User: The target is a KTSC domain-containing protein from Alphaproteobacteria, possibly just one domain of it: MPSSVIADYTYDDESETLFVRFRPSGRLYAYLEVLLETVAALDAATSKGRYFNARIRDAFAFVAIEPSDPISRP

The starting design is a 79-residue minibinder: MSEIEKILLKQLKEISKISDKFLKYARSGKSKKKAEKYRRLFEKKASNLERKLNEAEKSKIIEDIKMDLDMQMKAAKNN

Co-folded model of the target and the binder:
Amino acid sequence: MPSSVIADYTYDDESETLFVRFRPSGRLYAYLEVLLETVAALDAATSKGRYFNARIRDAFAFVAIEPSDPISRP
Amino acid sequence: MSEIEKILLKQLKEISKISDKFLKYARSGKSKKKAEKYRRLFEKKASNLERKLNEAEKSKIIEDIKMDLDMQMKAAKNN
């Protein structure tokens, strides 16, 4: 598979939060109020990076997660 | 990965550590002077890296570093 700017992602449906880790820095971001249908579309996307840039990056509020936070540990 | 790409990636990782210190002090509220110190350092190094990335020969890795840096700059503005 080609390299992707997104290393991995995890969704918590109770909080409607999408956690996205960027590959170059390893930095984790929590995207807020992301509906499951958006996550399903990301899951189905051929290019996760392109879908993220087009549909998620600027469409939802987010918080950067500190590396000391247990949730940021790989 | 080219040597230039390796250098720029290392600079991004250095910037990420500076950003972590800025966020730590900004969110805690315990030291406004330290938060301002790391914000200024972050802005200086991020601007420098952005310029180098714009001058670099385009590649998938360079594009990914640019996107990562852009997200870090946006995150810093939120604080």

Where do they meet?

Model: Binder helices 1 and 3 form the interface. Helix 1 runs past target Pro24, Ser25 and Arg27 toward Ala64, Glu66 and Pro67. Helix 3 covers target Val5 and the aromatic strand residues Phe22, Tyr29 and Phe62, with Arg57 and Asp58 alongside. All structures and binding effects here come from computation, not measurement.

User: Binder Asn78, on helix 3, only grazes target Phe62. How would binding shift with N78Q?

Model: It would probably strengthen. Gln78 packs against target Phe62 and hydrogen-bonds to its backbone, although binder Met67 loses its packing with target Phe22. The extra methylene likely brings the amide within reach of that backbone. This mutant becomes the incumbent, the best design so far and the base for further mutations.

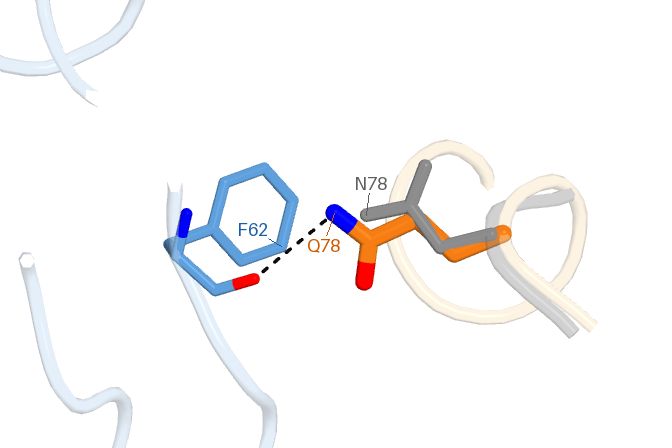
N78Q is shown beside target Phe62, with the old side chain gray, the new one orange and the target blue. In every panel, a dashed line is a polar contact in that particular model; a bond that most other predictions lack is treated as absent in the text.

User: Binder Ala75, a turn earlier, rests on target Phe62. Does A75V reduce the binder's hold?

Model: Yes, the predicted hold is reduced. Val75 touches target Tyr29, Phe62 and Ala64, but binder Gln78 loses its hydrogen bond. The branched side chain may prop the helix away from the target, so the added contacts come at a price. Ala75 stays.

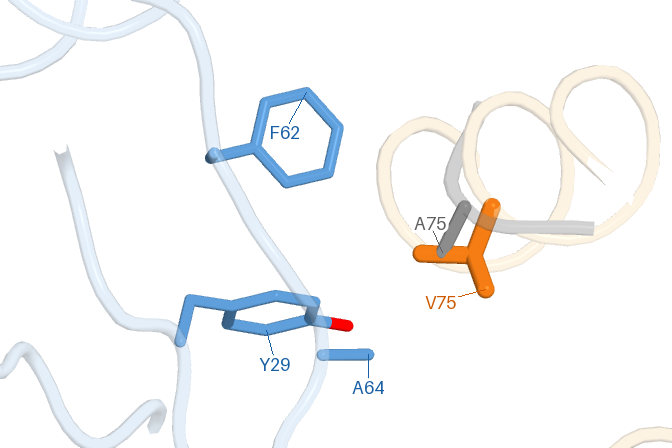
A75V is shown with target Tyr29, Phe62 and Ala64.

User: Binder Asp70, on helix 3, forms a salt bridge with target Arg57. What's the binding verdict on D70N?

Model: Favorable: stronger predicted binding. Asn70 gives up the salt bridge and only brushes target Arg57, so the contacts don't explain the gain. One possibility is that the bridge does not repay the cost of stripping water from a carboxylate. D70N joins the incumbent.

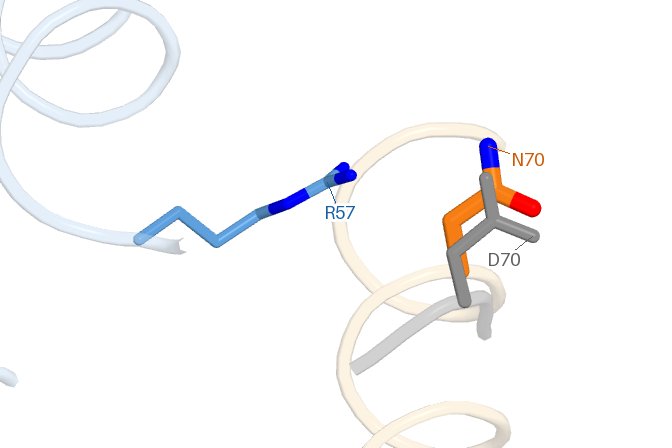
D70N is shown next to target Arg57.

User: Binder Leu9, on helix 1, lies against target Pro24. How would binding respond to L9Y?

Model: It would likely weaken. Tyr9 still packs against target Pro24 and adds a hydrogen bond to its backbone, while binder Gln72 gains one to target Arg27. These gains leave the decline unexplained, though leucine may simply fit this loop better. Leu9 is kept.

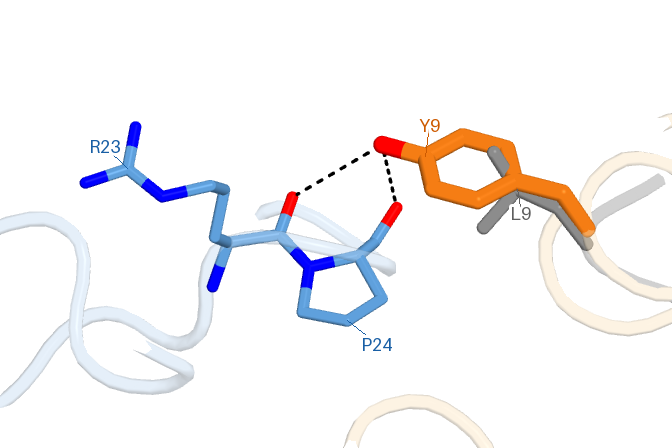
L9Y is shown with target Arg23 and Pro24.

User: On binder helix 3, Gln72 skims target Ser25, Arg27 and Tyr29, while Gln78 packs and hydrogen-bonds with target Phe62. Does Q72L/Q78D loosen the hold?

Model: Yes, the predicted hold is far weaker. The mutant has no reliable bound arrangement from which to read contacts. Aspartate is shorter than glutamine and lacks its hydrogen-bond donor, and leucine brings a nonpolar group into partly polar surroundings. Either could be responsible, and neither is kept.

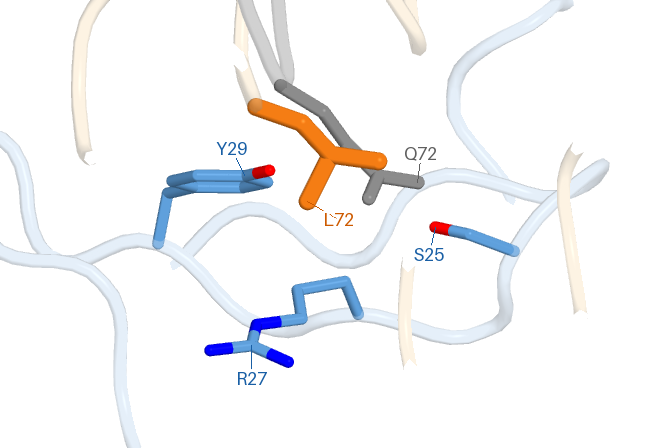
Q72L is shown with target Ser25, Arg27 and Tyr29.

User: Binder Ser19, on helix 1, hardly reaches target Arg27, and binder Asp64, on helix 3, sits against target Val5. What's the verdict on S19D/D64W?

Model: Very unfavorable: much weaker predicted binding, with no dependable placement on the target. Tryptophan may be too bulky beside target Val5, or a new charge next to binder Asp20 may be costly. The two effects can't be separated, and the incumbent stands.

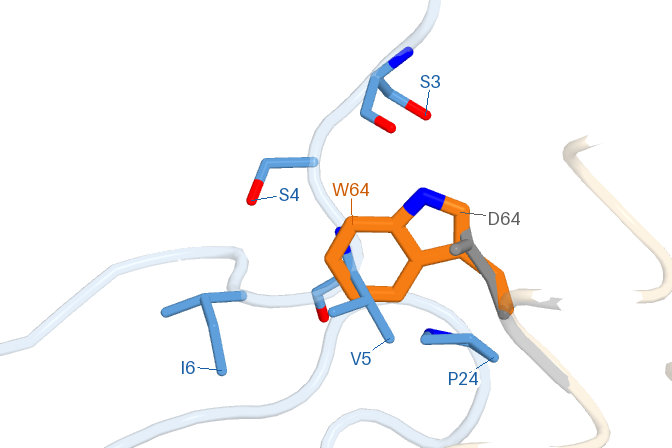
D64W is overlaid on the earlier design's pose, with target Ser3, Ser4, Val5, Ile6 and Pro24.

User: With binder Leu9 against target Pro24 and binder Ser19 just reaching target Arg27, how would binding shift under L9M/S19D?

Model: It would likely weaken sharply, and again the bound arrangement is uncertain. S19D is common to this mutant and the previous one, which casts suspicion on the aspartate. However, it has a partner both times, and flexible methionine could also fit less well than leucine. Both mutations are dropped.

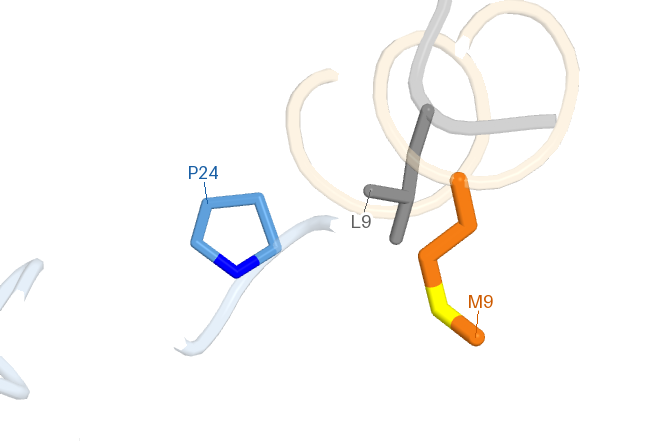
L9M is shown beside target Pro24.

User: Binder Lys60, on helix 3, lightly touches target Pro2, Ser3 and Val5, much as binder Ser19 does target Arg27. Does S19L/K60E reduce the hold?

Model: No, the modelled hold becomes firmer. Leu19 packs against target Arg27, and binder Ser16 gains packing and another hydrogen bond with that arginine. Glu60 only grazes target Pro2 and Ser3, and binder Ala75 loses its packing with target Phe62. Leucine plausibly steadies the arginine's hydrocarbon stem, but a charge effect from Glu60 could contribute too. Both enter the incumbent.

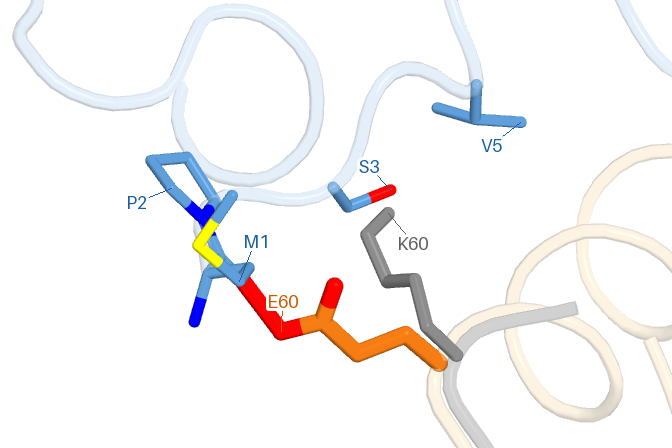
K60E is shown with target Met1, Pro2, Ser3 and Val5.

User: Binder Lys74, on helix 3, forms a salt bridge with target Asp58, lies against Phe62, and hydrogen-bonds to the backbone of Arg57, close to its positive charge. What's the verdict on K74R?

Model: Indifferent: no real change in predicted binding. Arg74 retains the salt bridge, the packing and the nearby like charge. It loses the hydrogen bond, while binder Gln72 gains a backbone hydrogen bond with target Tyr29. Either long, positive side chain seems to serve, and Lys74 stays.

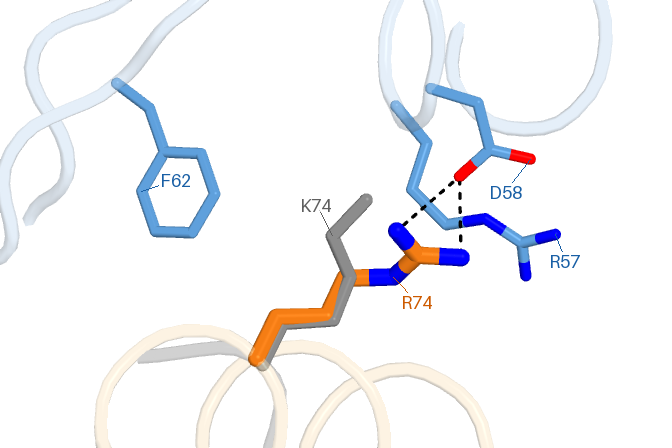
K74R is shown with target Arg57, Asp58 and Phe62.

User: Binder Leu23, on helix 1, makes glancing contact with target Arg27, Ala64 and Glu66. How would L23R affect binding?

Model: It would likely weaken. Arg23 forms a salt bridge with target Glu66 and hydrogen-bonds to the backbone of target Ala64, but the binder's own Arg27 loses its bond to that backbone. Like charges also meet: binder Arg23 with target Arg27, and binder Asp20 with target Glu66. The new arginine seems to compete for an existing role while adding repulsion, so Leu23 remains.

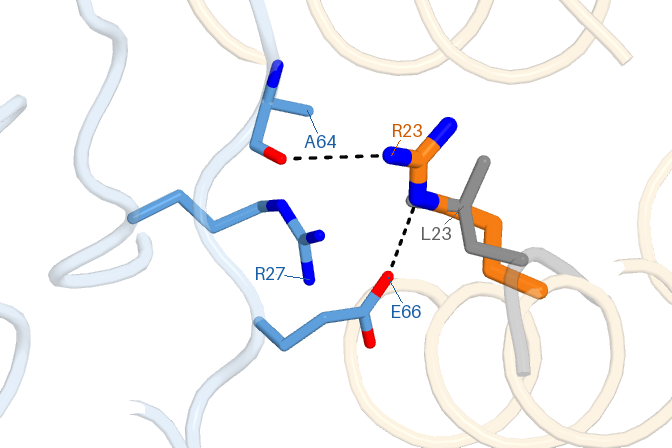
L23R is shown with target Arg27, Ala64 and Glu66.

User: Binder Lys21, on helix 1, has no lasting contact with the target. Does K21Y weaken the hold?

Model: No, the predicted hold is essentially unaffected. Tyr21 finds no steady partner on the target either, which probably explains why swapping a charge for a ring matters so little. The incumbent keeps Lys21.

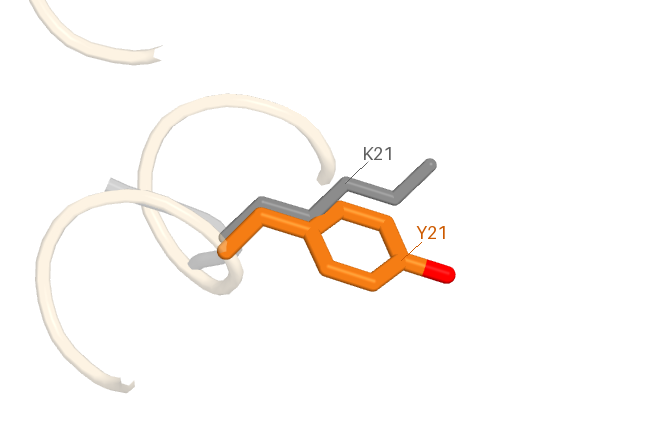
K21Y is shown with no target residue near enough to draw.

User: Binder Lys24, a turn further along, just brushes target Glu66. What's the binding verdict on K24Y?

Model: Neutral: computed binding is about the same. Tyr24 is similarly marginal against target Glu66, suggesting that the lysine gains little from that opposite charge. The mutation is not carried forward.

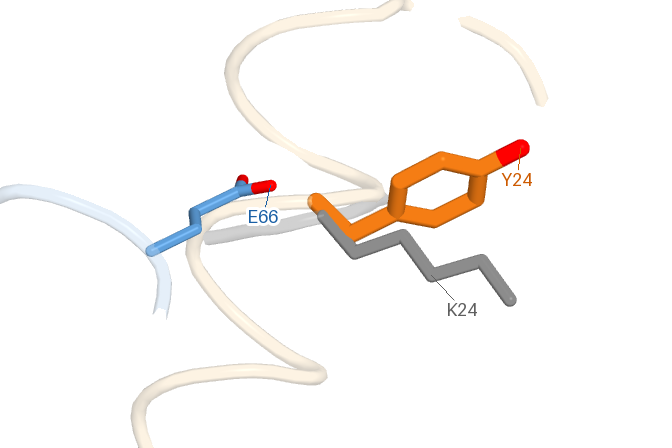
K24Y is shown beside target Glu66.

User: Binder Glu43, on helix 2, makes no consistent target contact. How would binding shift with E43I?

Model: It would probably not shift. Ile43 also stays out of the interface, so its hydrophobic surface presumably has nothing to offer the target. Glu43 is retained.

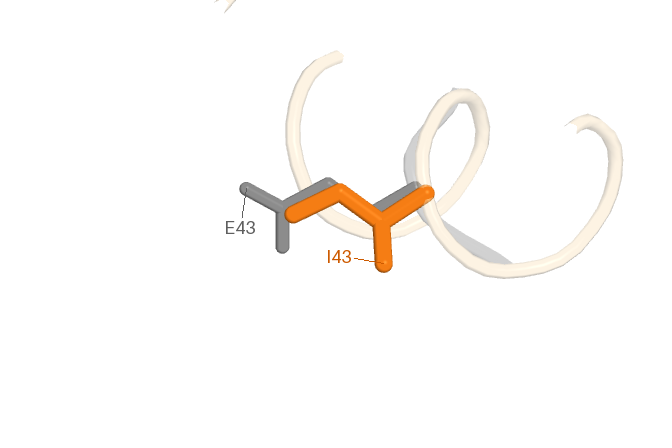
E43I is shown with no target residue within drawing range.

User: Binder Leu12, on helix 1, nestles against target Pro24 and Ser25. Does L12Y reduce the hold?

Model: Yes, the expected hold drops greatly, and no trustworthy bound structure emerges. The space against this loop may be too tight for a rigid ring with a hydroxyl at its tip. The incumbent is unchanged.

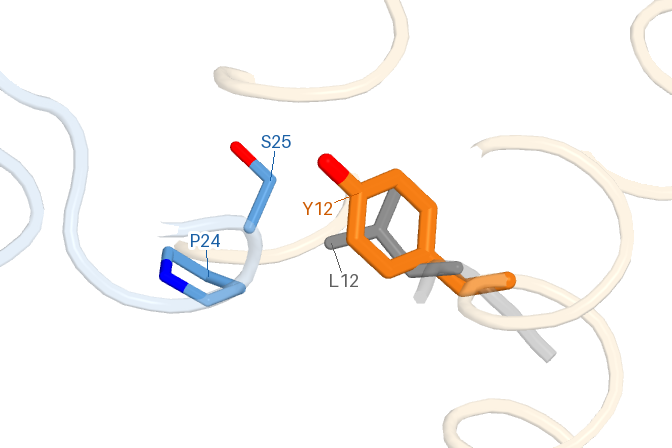
L12Y is shown with target Pro24 and Ser25.

User: What's the verdict on L12K, replacing the same binder leucine against target Pro24 and Ser25?

Model: Strongly unfavorable: far weaker predicted binding, with no settled position on the target. Lysine is flexible, but it would put a charge in a likely sheltered spot. Together with the tyrosine result, this suggests that both the shape and the nonpolar character of Leu12 matter. It stays.

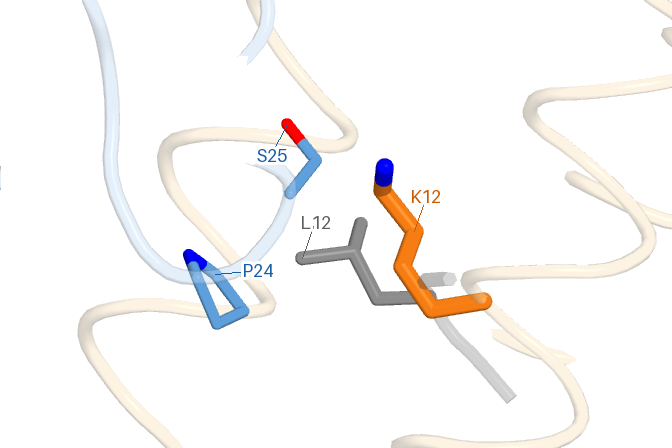
L12K is shown with target Pro24 and Ser25.

User: Binder Lys21 has no steady target partner, and binder Lys24 only skims target Glu66. How would binding shift with K21Y/K24Y together?

Model: It would likely weaken a great deal, although each mutation alone is neutral. Tyr21 remains out of contact and Tyr24 still skims target Glu66, so the contacts offer no explanation. Losing two neighboring lysines may disturb the binder's charge balance or fold. The pair is rejected, and it shows that individually harmless mutations need not combine harmlessly.

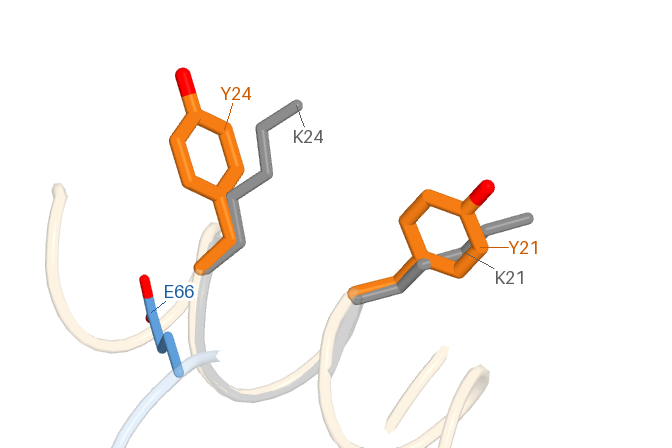
K21Y/K24Y is shown with target Glu66.

User: The incumbent's Leu19 lies against target Arg27. Does L19F loosen the hold?

Model: No, the modelled hold is about the same. Phe19 reaches target Ala64 as well as Arg27. Binder Leu23 and Ala75 gain packing with target Glu66 and Phe62, respectively, and binder Gln72 gains a backbone hydrogen bond with target Tyr29. However, binder Ser16 stops packing against target Arg27, and binder Gln78 loses its bond to target Phe62. Gains and losses appear to cancel, and Leu19 stays.

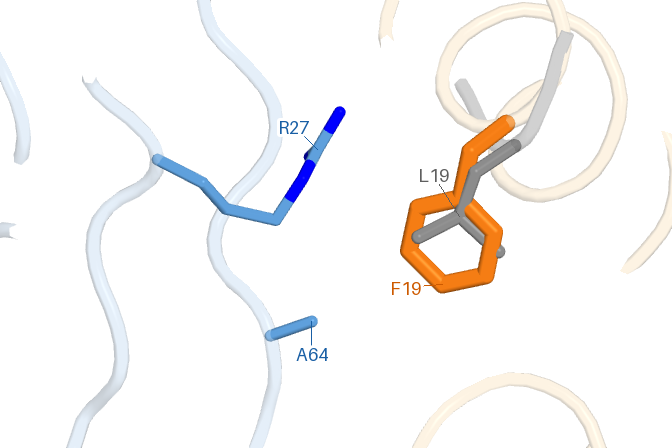
L19F is shown with target Arg27 and Ala64.

User: Binder Ile65, on helix 3, scarcely meets target Pro24. What's the binding verdict on I65L?

Model: Indifferent: no real change is predicted. Leu65 packs more fully against target Pro24, but exchanging nonpolar side chains of equal size apparently adds too little to matter. The incumbent keeps Ile65.

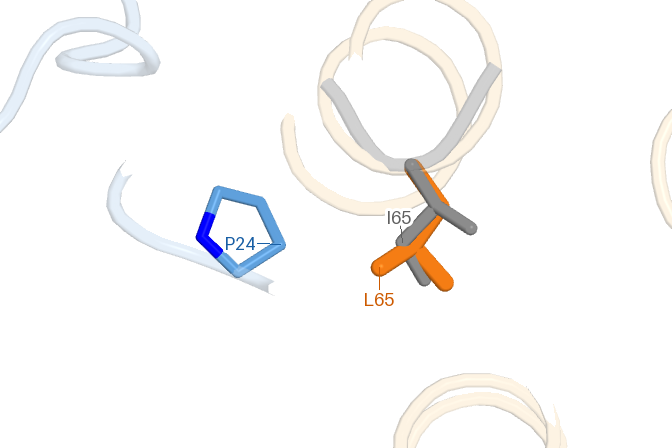
I65L is shown beside target Pro24.

User: Binder Asp68, on helix 3, fits against target Phe22, Pro24 and Ser25, hydrogen-bonding to both the backbone and side chain of that serine. How would binding shift with D68P?

Model: It would likely weaken severely, and the mutant cannot be placed on the target with confidence. Proline lacks the carboxylate for those bonds and tends to break helices, so lost contacts and a distorted backbone are both plausible causes. Asp68 is kept.

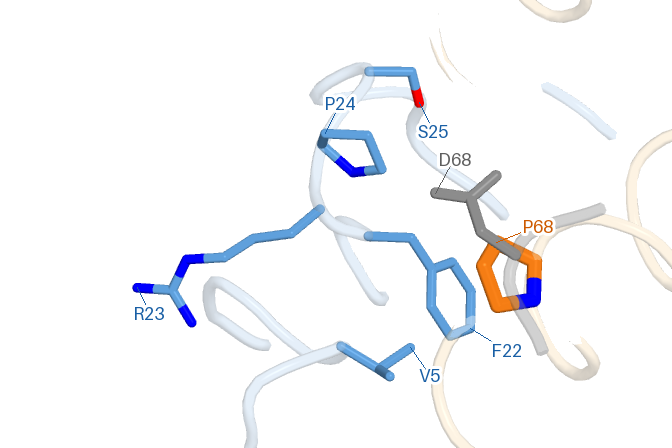
D68P is shown with target Val5, Phe22, Arg23, Pro24 and Ser25.

User: Which design comes out best overall?

Model: The best is the incumbent carrying S19L/K60E/D70N/N78Q: MSEIEKILLKQLKEISKILDKFLKYARSGKSKKKAEKYRRLFEKKASNLERKLNEAEKSEIIEDIKMDLNMQMKAAKQN

Its predicted binding is far better than the starting design's, and its interface is modelled with confidence.

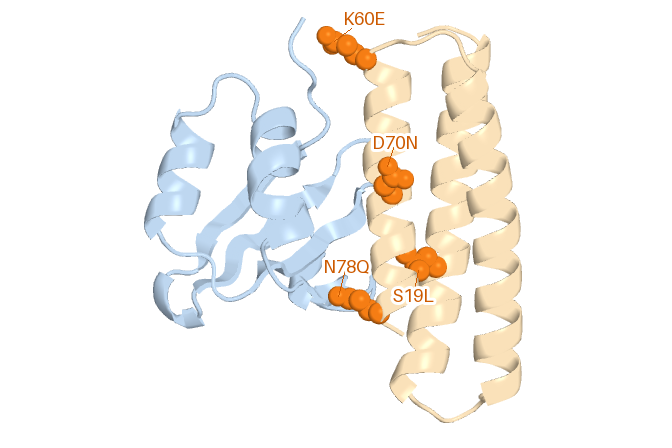
The final complex shows the target in pale blue and the binder in pale orange, with the S19L/K60E/D70N/N78Q side chains as orange spheres.

User: What does this target want from a binder?

Model: The predictions favor two helices that combine close nonpolar packing with well-placed polar groups. On binder helix 1, leucines at 9 and 12 suit the target loop around Pro24. Binder Ser16, Asp20 and a hydrophobic residue at 19, leucine or phenylalanine, surround target Arg27, while binder Arg27 engages target Ala64 and Glu66.

On binder helix 3, Asp64 and Met67 cover target Val5, Asp68 hydrogen-bonds to target Ser25, and Met71 lies among target Phe22, Tyr29 and Phe62. The case for the methionines rests on modelled contacts alone. Around them, the predictions favor neutral asparagine at binder position 70, a long positive side chain at 74 for target Asp58, small alanine at 75, and glutamine at 78 to reach the backbone of target Phe62. Binder Glu60 is supported only in company with Leu19.

In the binder, the predictions disfavor tyrosine at 9 or 12, lysine at 12, arginine at 23, proline at 68, valine at 75, and tyrosines at 21 and 24 together. Q72L/Q78D and both pairs containing S19D also fare poorly, though the individual causes are unresolved. Added contacts often bring no predicted gain, so each is best weighed against the interactions it displaces.